User: What is the target?

Advisor: It is a DUF427 domain-containing protein from Alcanivoracaceae, possibly just one domain of it.

User: Here are the sequences.

Target: MKAIWQGHVLAASNHVIFMGGQHFFPPESVRRNFLVPSERRTRDDWRGEICYFHLQSEDRQITDAAWYYPAPVDDVAAISGYIAFGEGVVIGH

Starting nanobody: QVQLQESGGGLVQAGGSLRLSCAASGSLADADLVGWYRQAPGKQREFVAISLLGTNNYAGSVKGRFTISRDNAKNTVYLQMNSLEPEDTAVYYCNVLKSGQHYWGQGTQVTVSA

A model of the two together, with the target as the first chain:
Amino acid sequence: MKAIWQGHVLAASNHVIFMGGQHFFPPESVRRNFLVPSERRTRDDWRGEICYFHLQSEDRQITDAAWYYPAPVDDVAAISGYIAFGEGVVIGH
Amino acid sequence: QVQLQESGGGLVQAGGSLRLSCAASGSLADADLVGWYRQAPGKQREFVAISLLGTNNYAGSVKGRFTISRDNAKNTVYLQMNSLEPEDTAVYYCNVLKSGQHYWGQGTQVTVSA
Repeated sequence: MKAIWQGHVLAASNHVIFMGGQHFFPPESVRRNFLVPSERRTRDDWRGEICYFHLQSEDRQITDAAWYYPAPVDDVAAISGYIAFGEGVVIGH
Repeated sequence: QVQLQESGGGLVQAGGSLRLSCAASGSLADADLVGWYRQAPGKQREFVAISLLGTNNYAGSVKGRFTISRDNAKNTVYLQMNSLEPEDTAVYYCNVLKSGQHYWGQGTQVTVSA
């Protein structure tokens, strides 16, 4: 499974977790040179605090278009540190 | 595969500092996430500081006071804790995500007295 943005493969893995309508990629599968730290923090009452990254190419940035849960609650702990991507990103094979 | 052991906890007065260490039995150079979590009695475990994908993130309650770092040559993760408050009292746990698996230490107690 791949996460693709502007023809770039952001992540590729056979160990993607599908949960809550989102695809969570293991961090070792993510190409970090497309990720810029964001200071945005939100909370999901179901999964707790959310930390964000911007997606950045040479000429474009999509604000807060990748995120992870640092400390999800008990029954979703498997996605801790895994990366999800926003609507600008196409998920496919 | 990875065993983690925390140290450096103890009793300290409010306003004081502590440095926690987390020694790993294996290499940390390829760890995807290293982090510190804490759990106070009767509360859920919460994240304190995480290093992930070249970025450090902190819980809002500790930002500006705590600093995560690591020394890959020593296979050790550190948490420098400054300006400690009684609300920082908890068992502190080291966590490593490596090859899709989370590894946890046994924890070290930090107690901050007023």

Where is the site?

Advisor: It spans helical Pro27 and Glu28, strand residues Phe53 and Tyr68, and loops bearing Arg41, Pro70 and Gly81. Both chains are numbered sequentially, without an antibody scheme. All structures and binding outcomes here are computed, not measured.

User: Swaps are in the nanobody, and each trial is compared with the template, the best design so far. What does L52Y+A59S do?

Advisor: In CDR2, Leu52 rests against target Pro27, Tyr68 and Gly81, while Ala59 grazes Arg41. Predicted affinity falls sharply, and no reliable pose emerges. Tyrosine may be too bulky there, though the swaps are not separated.

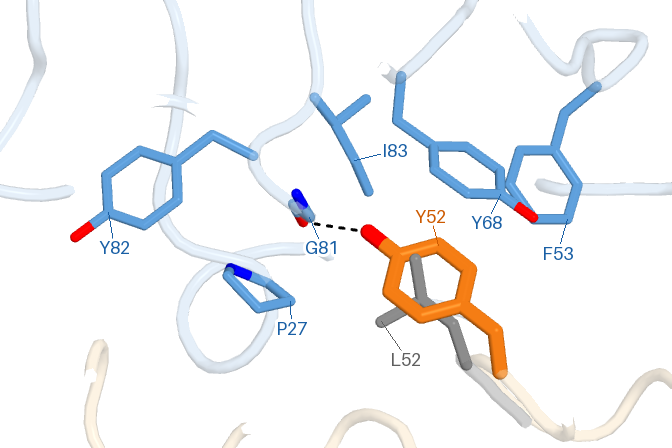
L52Y, with the old side chain gray, the new orange, and target residues including Pro27 and Tyr68 blue. Throughout, dashed lines are the polar contacts of just the one model drawn; the discussion ignores those that don't recur across predictions.

User: And D32Y+L52I+T55L+G100F?

Advisor: Asp32 in CDR1 touches target Pro27 and the like-charged Glu28. Leu52 sits as before, Thr55 meets Pro37 and Phe53, and CDR3's Gly100 skims Glu28 and Tyr82. The design ranks better and becomes the template. Tyr32 and Leu55 keep those partners, Ile52 adds Ile83, and Phe100 covers His15, Pro26 and Glu28. Less repulsion and more nonpolar contact probably help, but the credit is shared.

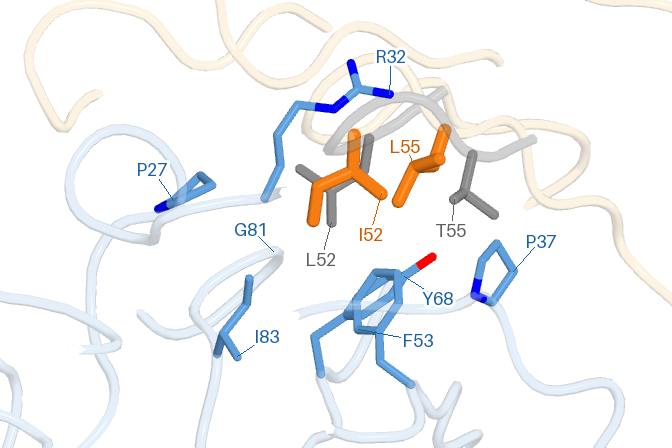
L52I and T55L beside target Pro37, Phe53, Tyr68 and Ile83.

User: What about L33S+I52T+F100P+H102N?

Advisor: Leu33 touches target Gly81, Ile52 and Phe100 fill their nonpolar patches, and His102 hydrogen-bonds to Ser80's backbone. The modelled interface deteriorates badly, leaving no trustworthy pose. Shrinking so many contact residues plausibly removes too much surface.

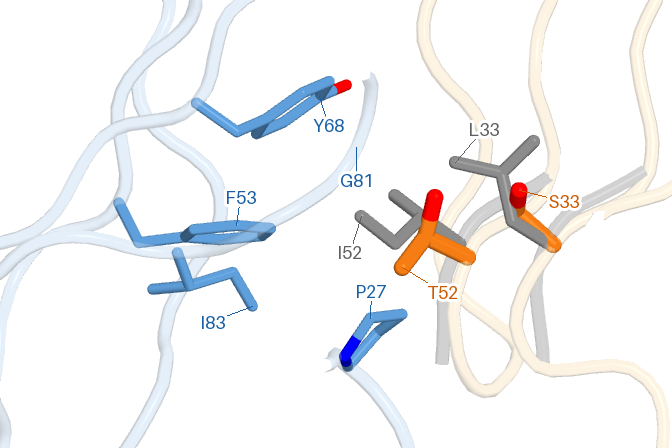
I52T and L33S laid onto the template's pose, near target Pro27 and Gly81.

User: How does Y32D+L33S+I52F+F100P fare?

Advisor: Tyr32 lies against target Pro27 and Glu28, Leu33 against Gly81, Ile52 against Tyr68 and its surroundings, and Phe100 against His15 and Pro26. The variant ranks far worse, with no dependable placement. Restored repulsion, lost packing or crowding could each contribute.

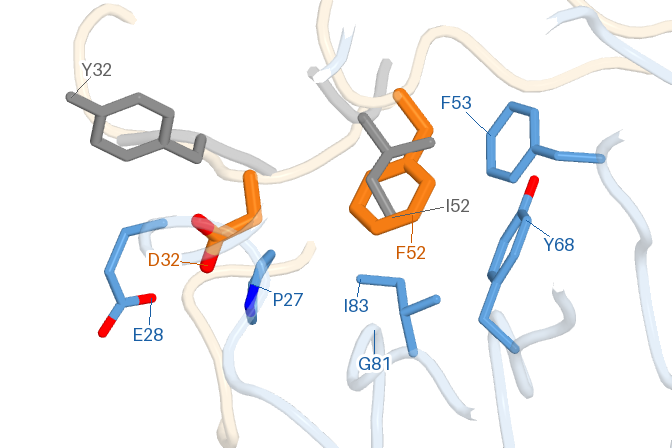
I52F and Y32D near target Glu28 and Tyr68.

User: What happens with Y32R+F100L?

Advisor: Both original rings contact target Glu28. Predicted affinity drops steeply. Arg32 forms a salt bridge with Glu28 and a hydrogen bond to Tyr82, but Leu100 only brushes Ala78, and framework Tyr37 loses its hydrogen bond to Pro70's backbone. The nanobody seems to shift, at a cost the salt bridge cannot repay.

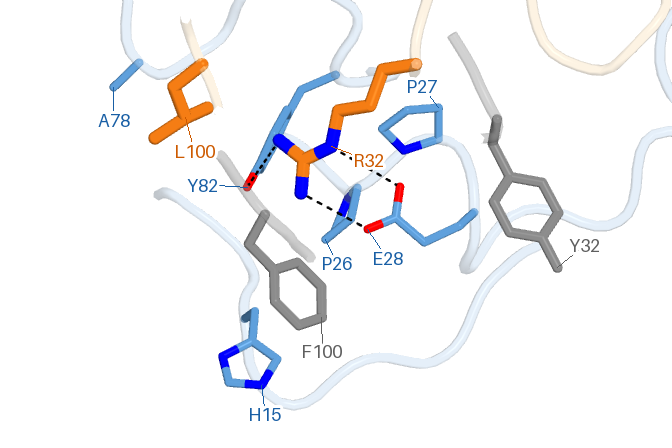
Y32R and F100L near target Glu28, Ala78 and Tyr82.

User: And Y58F+F100E?

Advisor: Tyr58's side chain hardly reaches target Arg41, while Phe100 covers His15, Pro26 and Glu28. The pair is computed to be unfavorable. Phe58 stays marginal, and Glu100 keeps His15 but loses Pro26 and brings negative charge near Glu28, the likelier problem.

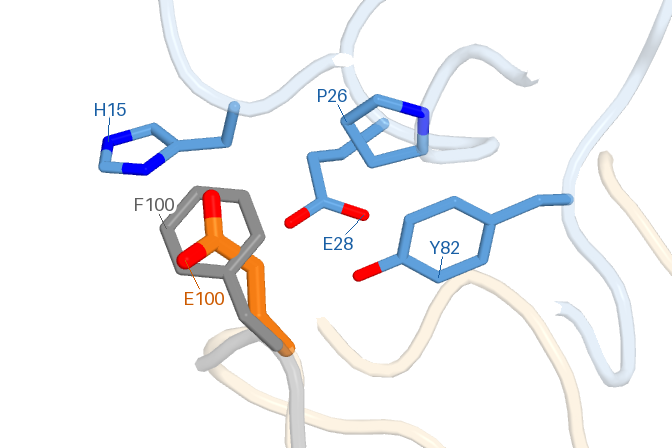
F100E beside target His15, Pro26 and Glu28.

User: What does Y32D+F100R give?

Advisor: It replaces the rings flanking target Glu28, and it ranks worse. Arg100 hydrogen-bonds to His15 and forms a salt bridge with Glu28, but Asp32 restores the like-charge pairing, and binder Leu33 and Leu97 lose Gly81 and Tyr82 respectively. Those costs apparently outweigh the new bonds.

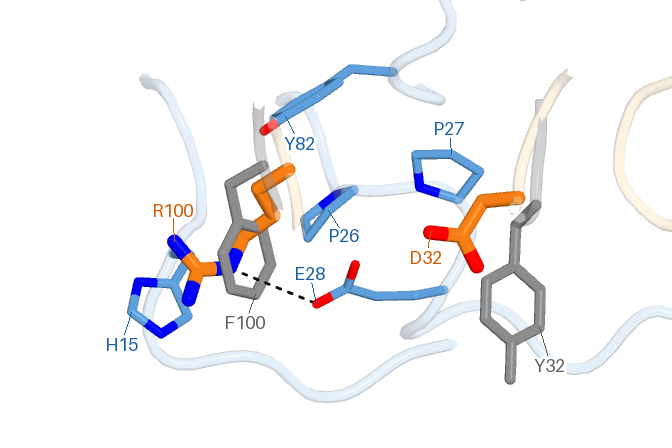
F100R and Y32D around target His15 and Glu28.

User: And I52F+F100R?

Advisor: Ile52 nestles among target Pro27, Tyr68, Gly81 and Ile83, with Phe100 over by His15. The modelled interface deteriorates greatly. Phe52 adds Phe53, but Arg100 is left skimming Ala77 and Tyr82, and binder Tyr37 lets go of Pro70. Arg100 reached Glu28 in the previous trial, so the larger ring at 52 may be displacing the nanobody.

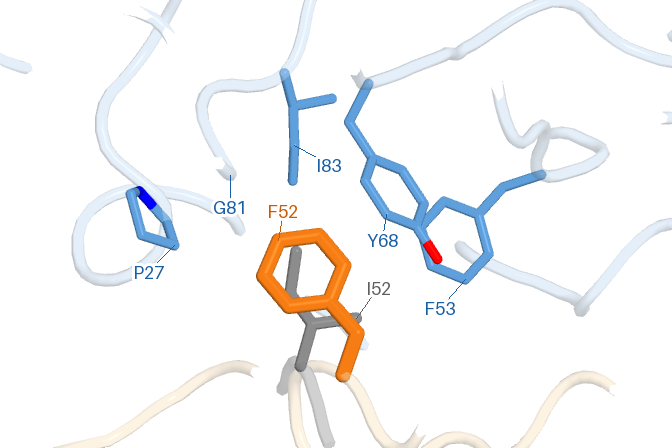
I52F among target Pro27, Phe53, Tyr68 and Ile83.

User: What about Y58S alone?

Advisor: The Tyr58 side chain makes only glancing contact with target Arg41. Predicted affinity rises, and this becomes the template. Ser58 is just as peripheral, while binder Ile50 trades Pro70 for Tyr68. A subtle resettling is possible, but the contacts do not clearly explain the gain.

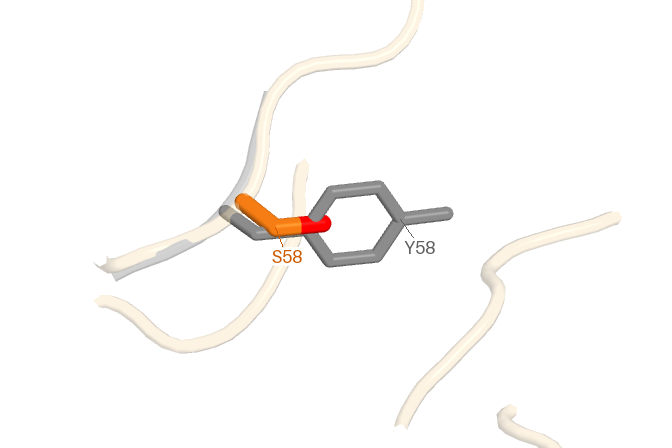
Y58S, with no target residue close enough to draw.

User: How about D30N+N56D?

Advisor: Neither Asp30 in CDR1 nor Asn56 in CDR2 steadily touches the target. The ranking is essentially unchanged, so the template stays. The replacements also remain out of contact, and net charge is conserved, which may be why.

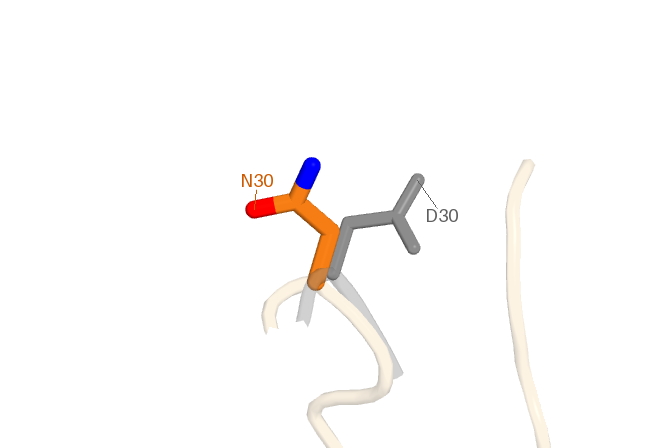
D30N, with no target residue near enough to show.

User: And F100G+H102D?

Advisor: Phe100 lies over target His15, Pro26 and Glu28, and His102 bonds to Ser80's backbone. This is computed to be highly unfavorable, without a credible pose. CDR3 probably loses both footholds, since glycine has no side chain and aspartate cannot normally donate a side-chain hydrogen bond.

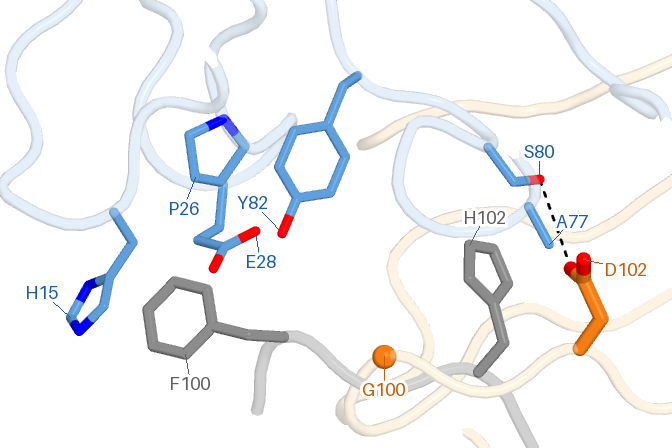
F100G and H102D near target His15, Glu28 and Ser80.

User: What does F100G do by itself?

Advisor: It removes the same ring from that patch and ranks worse, though less drastically. Gly100 merely grazes target Glu28 and Tyr82. This isolates a benefit from Phe100 and suggests that H102D added to the previous loss.

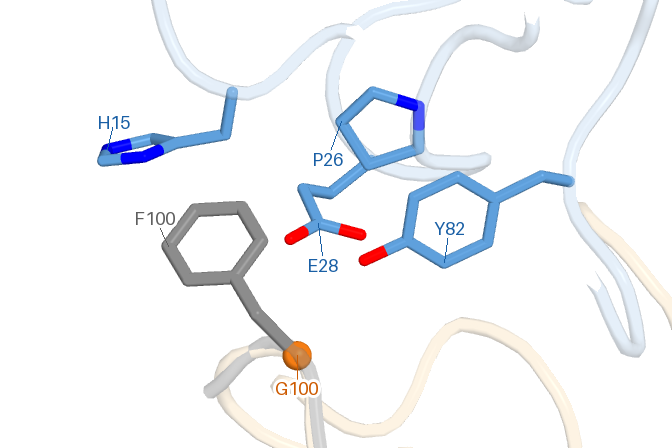
F100G near target His15, Pro26, Glu28 and Tyr82.

User: How does Y32R+L33S+L55T+S58K turn out?

Advisor: Tyr32 meets target Pro27 and Glu28, Leu33 meets Gly81, Leu55 lies along Arg32, Pro37 and Phe53, and Ser58 is at Arg41's fringe. Predicted affinity plunges, and no pose is convincing. Lost nonpolar contact may matter, as may placing lysine near Arg41.

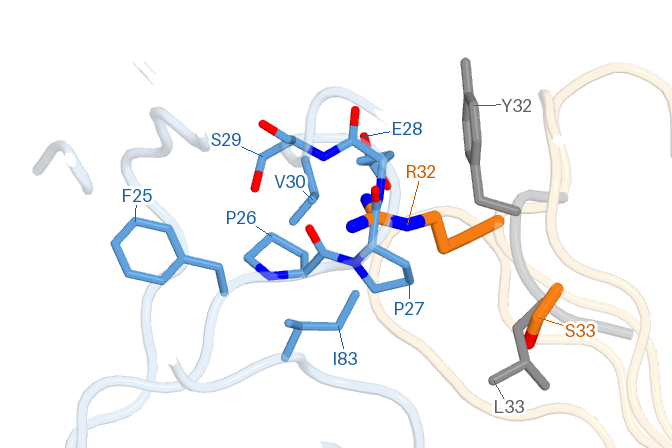
Y32R and L33S laid onto the template's pose, near target Pro27 and Glu28.

User: And Y32H+L33Q+L55K+N57L?

Advisor: The first three sit as just described, and Asn57 hydrogen-bonds to target Arg41 and Tyr68. The design ranks much worse, and its placement is unresolved. Leucine cannot make those bonds, and Lys55 could repel target Arg32, but no single cause is identifiable.

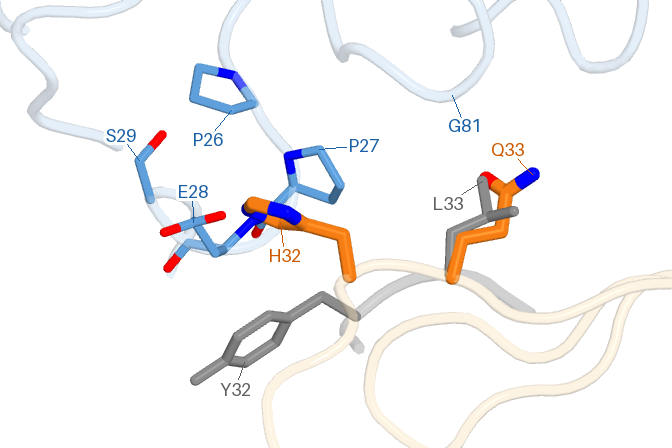
Y32H and L33Q laid onto the template's pose, near target Glu28 and Gly81.

User: What about Y32R+L53F?

Advisor: Tyr32 touches target Pro27 and Glu28. Leu53 touches Pro27 and Val30, its backbone bonding to target Arg32. The modelled interface deteriorates severely. The binder's Phe53 reaches further, to target Leu35, Phe53 and Ile83, but neighboring Ile52 loses Pro27, Gly81 and Ile83, and the new arginine makes no salt bridge. Crowding is plausible, although Y32R has also featured in other large losses.

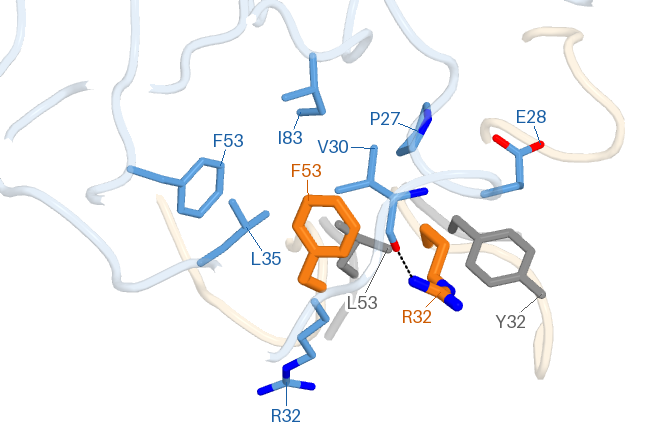
L53F and Y32R near target Glu28, Val30 and Phe53.

User: And D30N+A31V?

Advisor: Neither CDR1 residue has a lasting target contact. The pair is computed to be favorable and becomes the template. Both positions remain out of contact, yet Leu33 gains target Pro27 and Leu55 gains Leu35, while Tyr32 loses Pro27 and Ile52 loses Pro27 and Ile83. The effect looks indirect, perhaps through loop shape or reduced negative charge, and neither swap is tested alone.

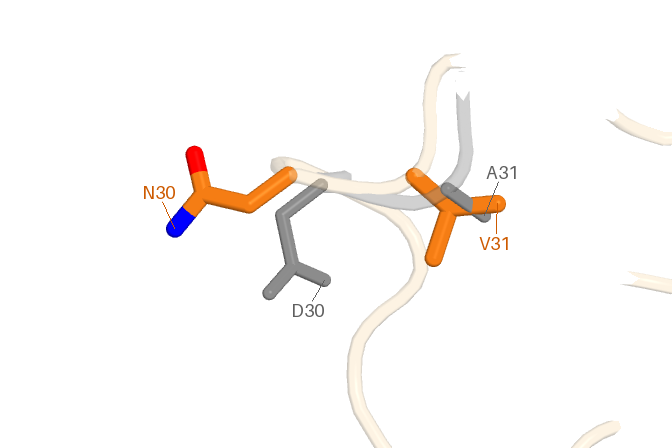
D30N and A31V, with no target residue within drawing range.

User: What does G54P+L55I do?

Advisor: Gly54 brushes target Arg32, while Leu55 spans Arg32, Leu35, Pro37 and Phe53. Predicted affinity falls. Pro54 stays marginal, Ile55 misses Leu35, and framework Phe47 loses Cys51, although Tyr32 and Ile52 regain their lost partners. Proline's rigidity or isoleucine's branching may fit this turn poorly.

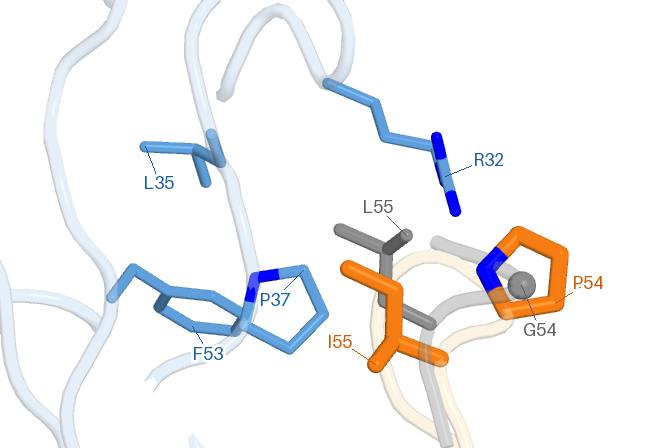
L55I and G54P beside target Arg32, Leu35, Pro37 and Phe53.

User: Which design is best overall?

Advisor: The one carrying D30N+A31V+D32Y+L52I+T55L+Y58S+G100F. It ranks far better than the start, with a confidently predicted interface.

Final sequence: QVQLQESGGGLVQAGGSLRLSCAASGSLANVYLVGWYRQAPGKQREFVAISILGLNNSAGSVKGRFTISRDNAKNTVYLQMNSLEPEDTAVYYCNVLKSFQHYWGQGTQVTVSA

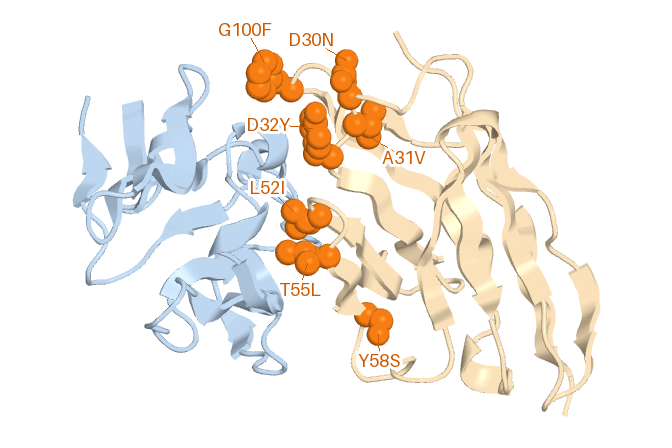
The final complex, with the target pale blue, the binder pale orange and changed side chains as orange spheres.

User: So what does this target want from a binder?

Advisor: The predictions favor aliphatic side chains at binder positions 33, 52, 53 and 55, covering the surface around target Pro27, Val30, Phe53 and Tyr68. They favor phenylalanine at 100, against His15 and Pro26, and uncharged tyrosine at 32, beside Glu28. The best design also retains polar anchors: Tyr37 to target Pro70's backbone, Asn57 to Arg41 and Tyr68, and His102 to Ser80's backbone. At the edge, small serine suits 58, and Asn30 with Val31 seems to help indirectly.

The predictions argue against acids near Glu28, rings at 52 or 53, arginine at 32, and small polar replacements in the nonpolar core, though most of that evidence comes from combined swaps. A new salt bridge or extra contact is not expected to pay if existing anchors slip.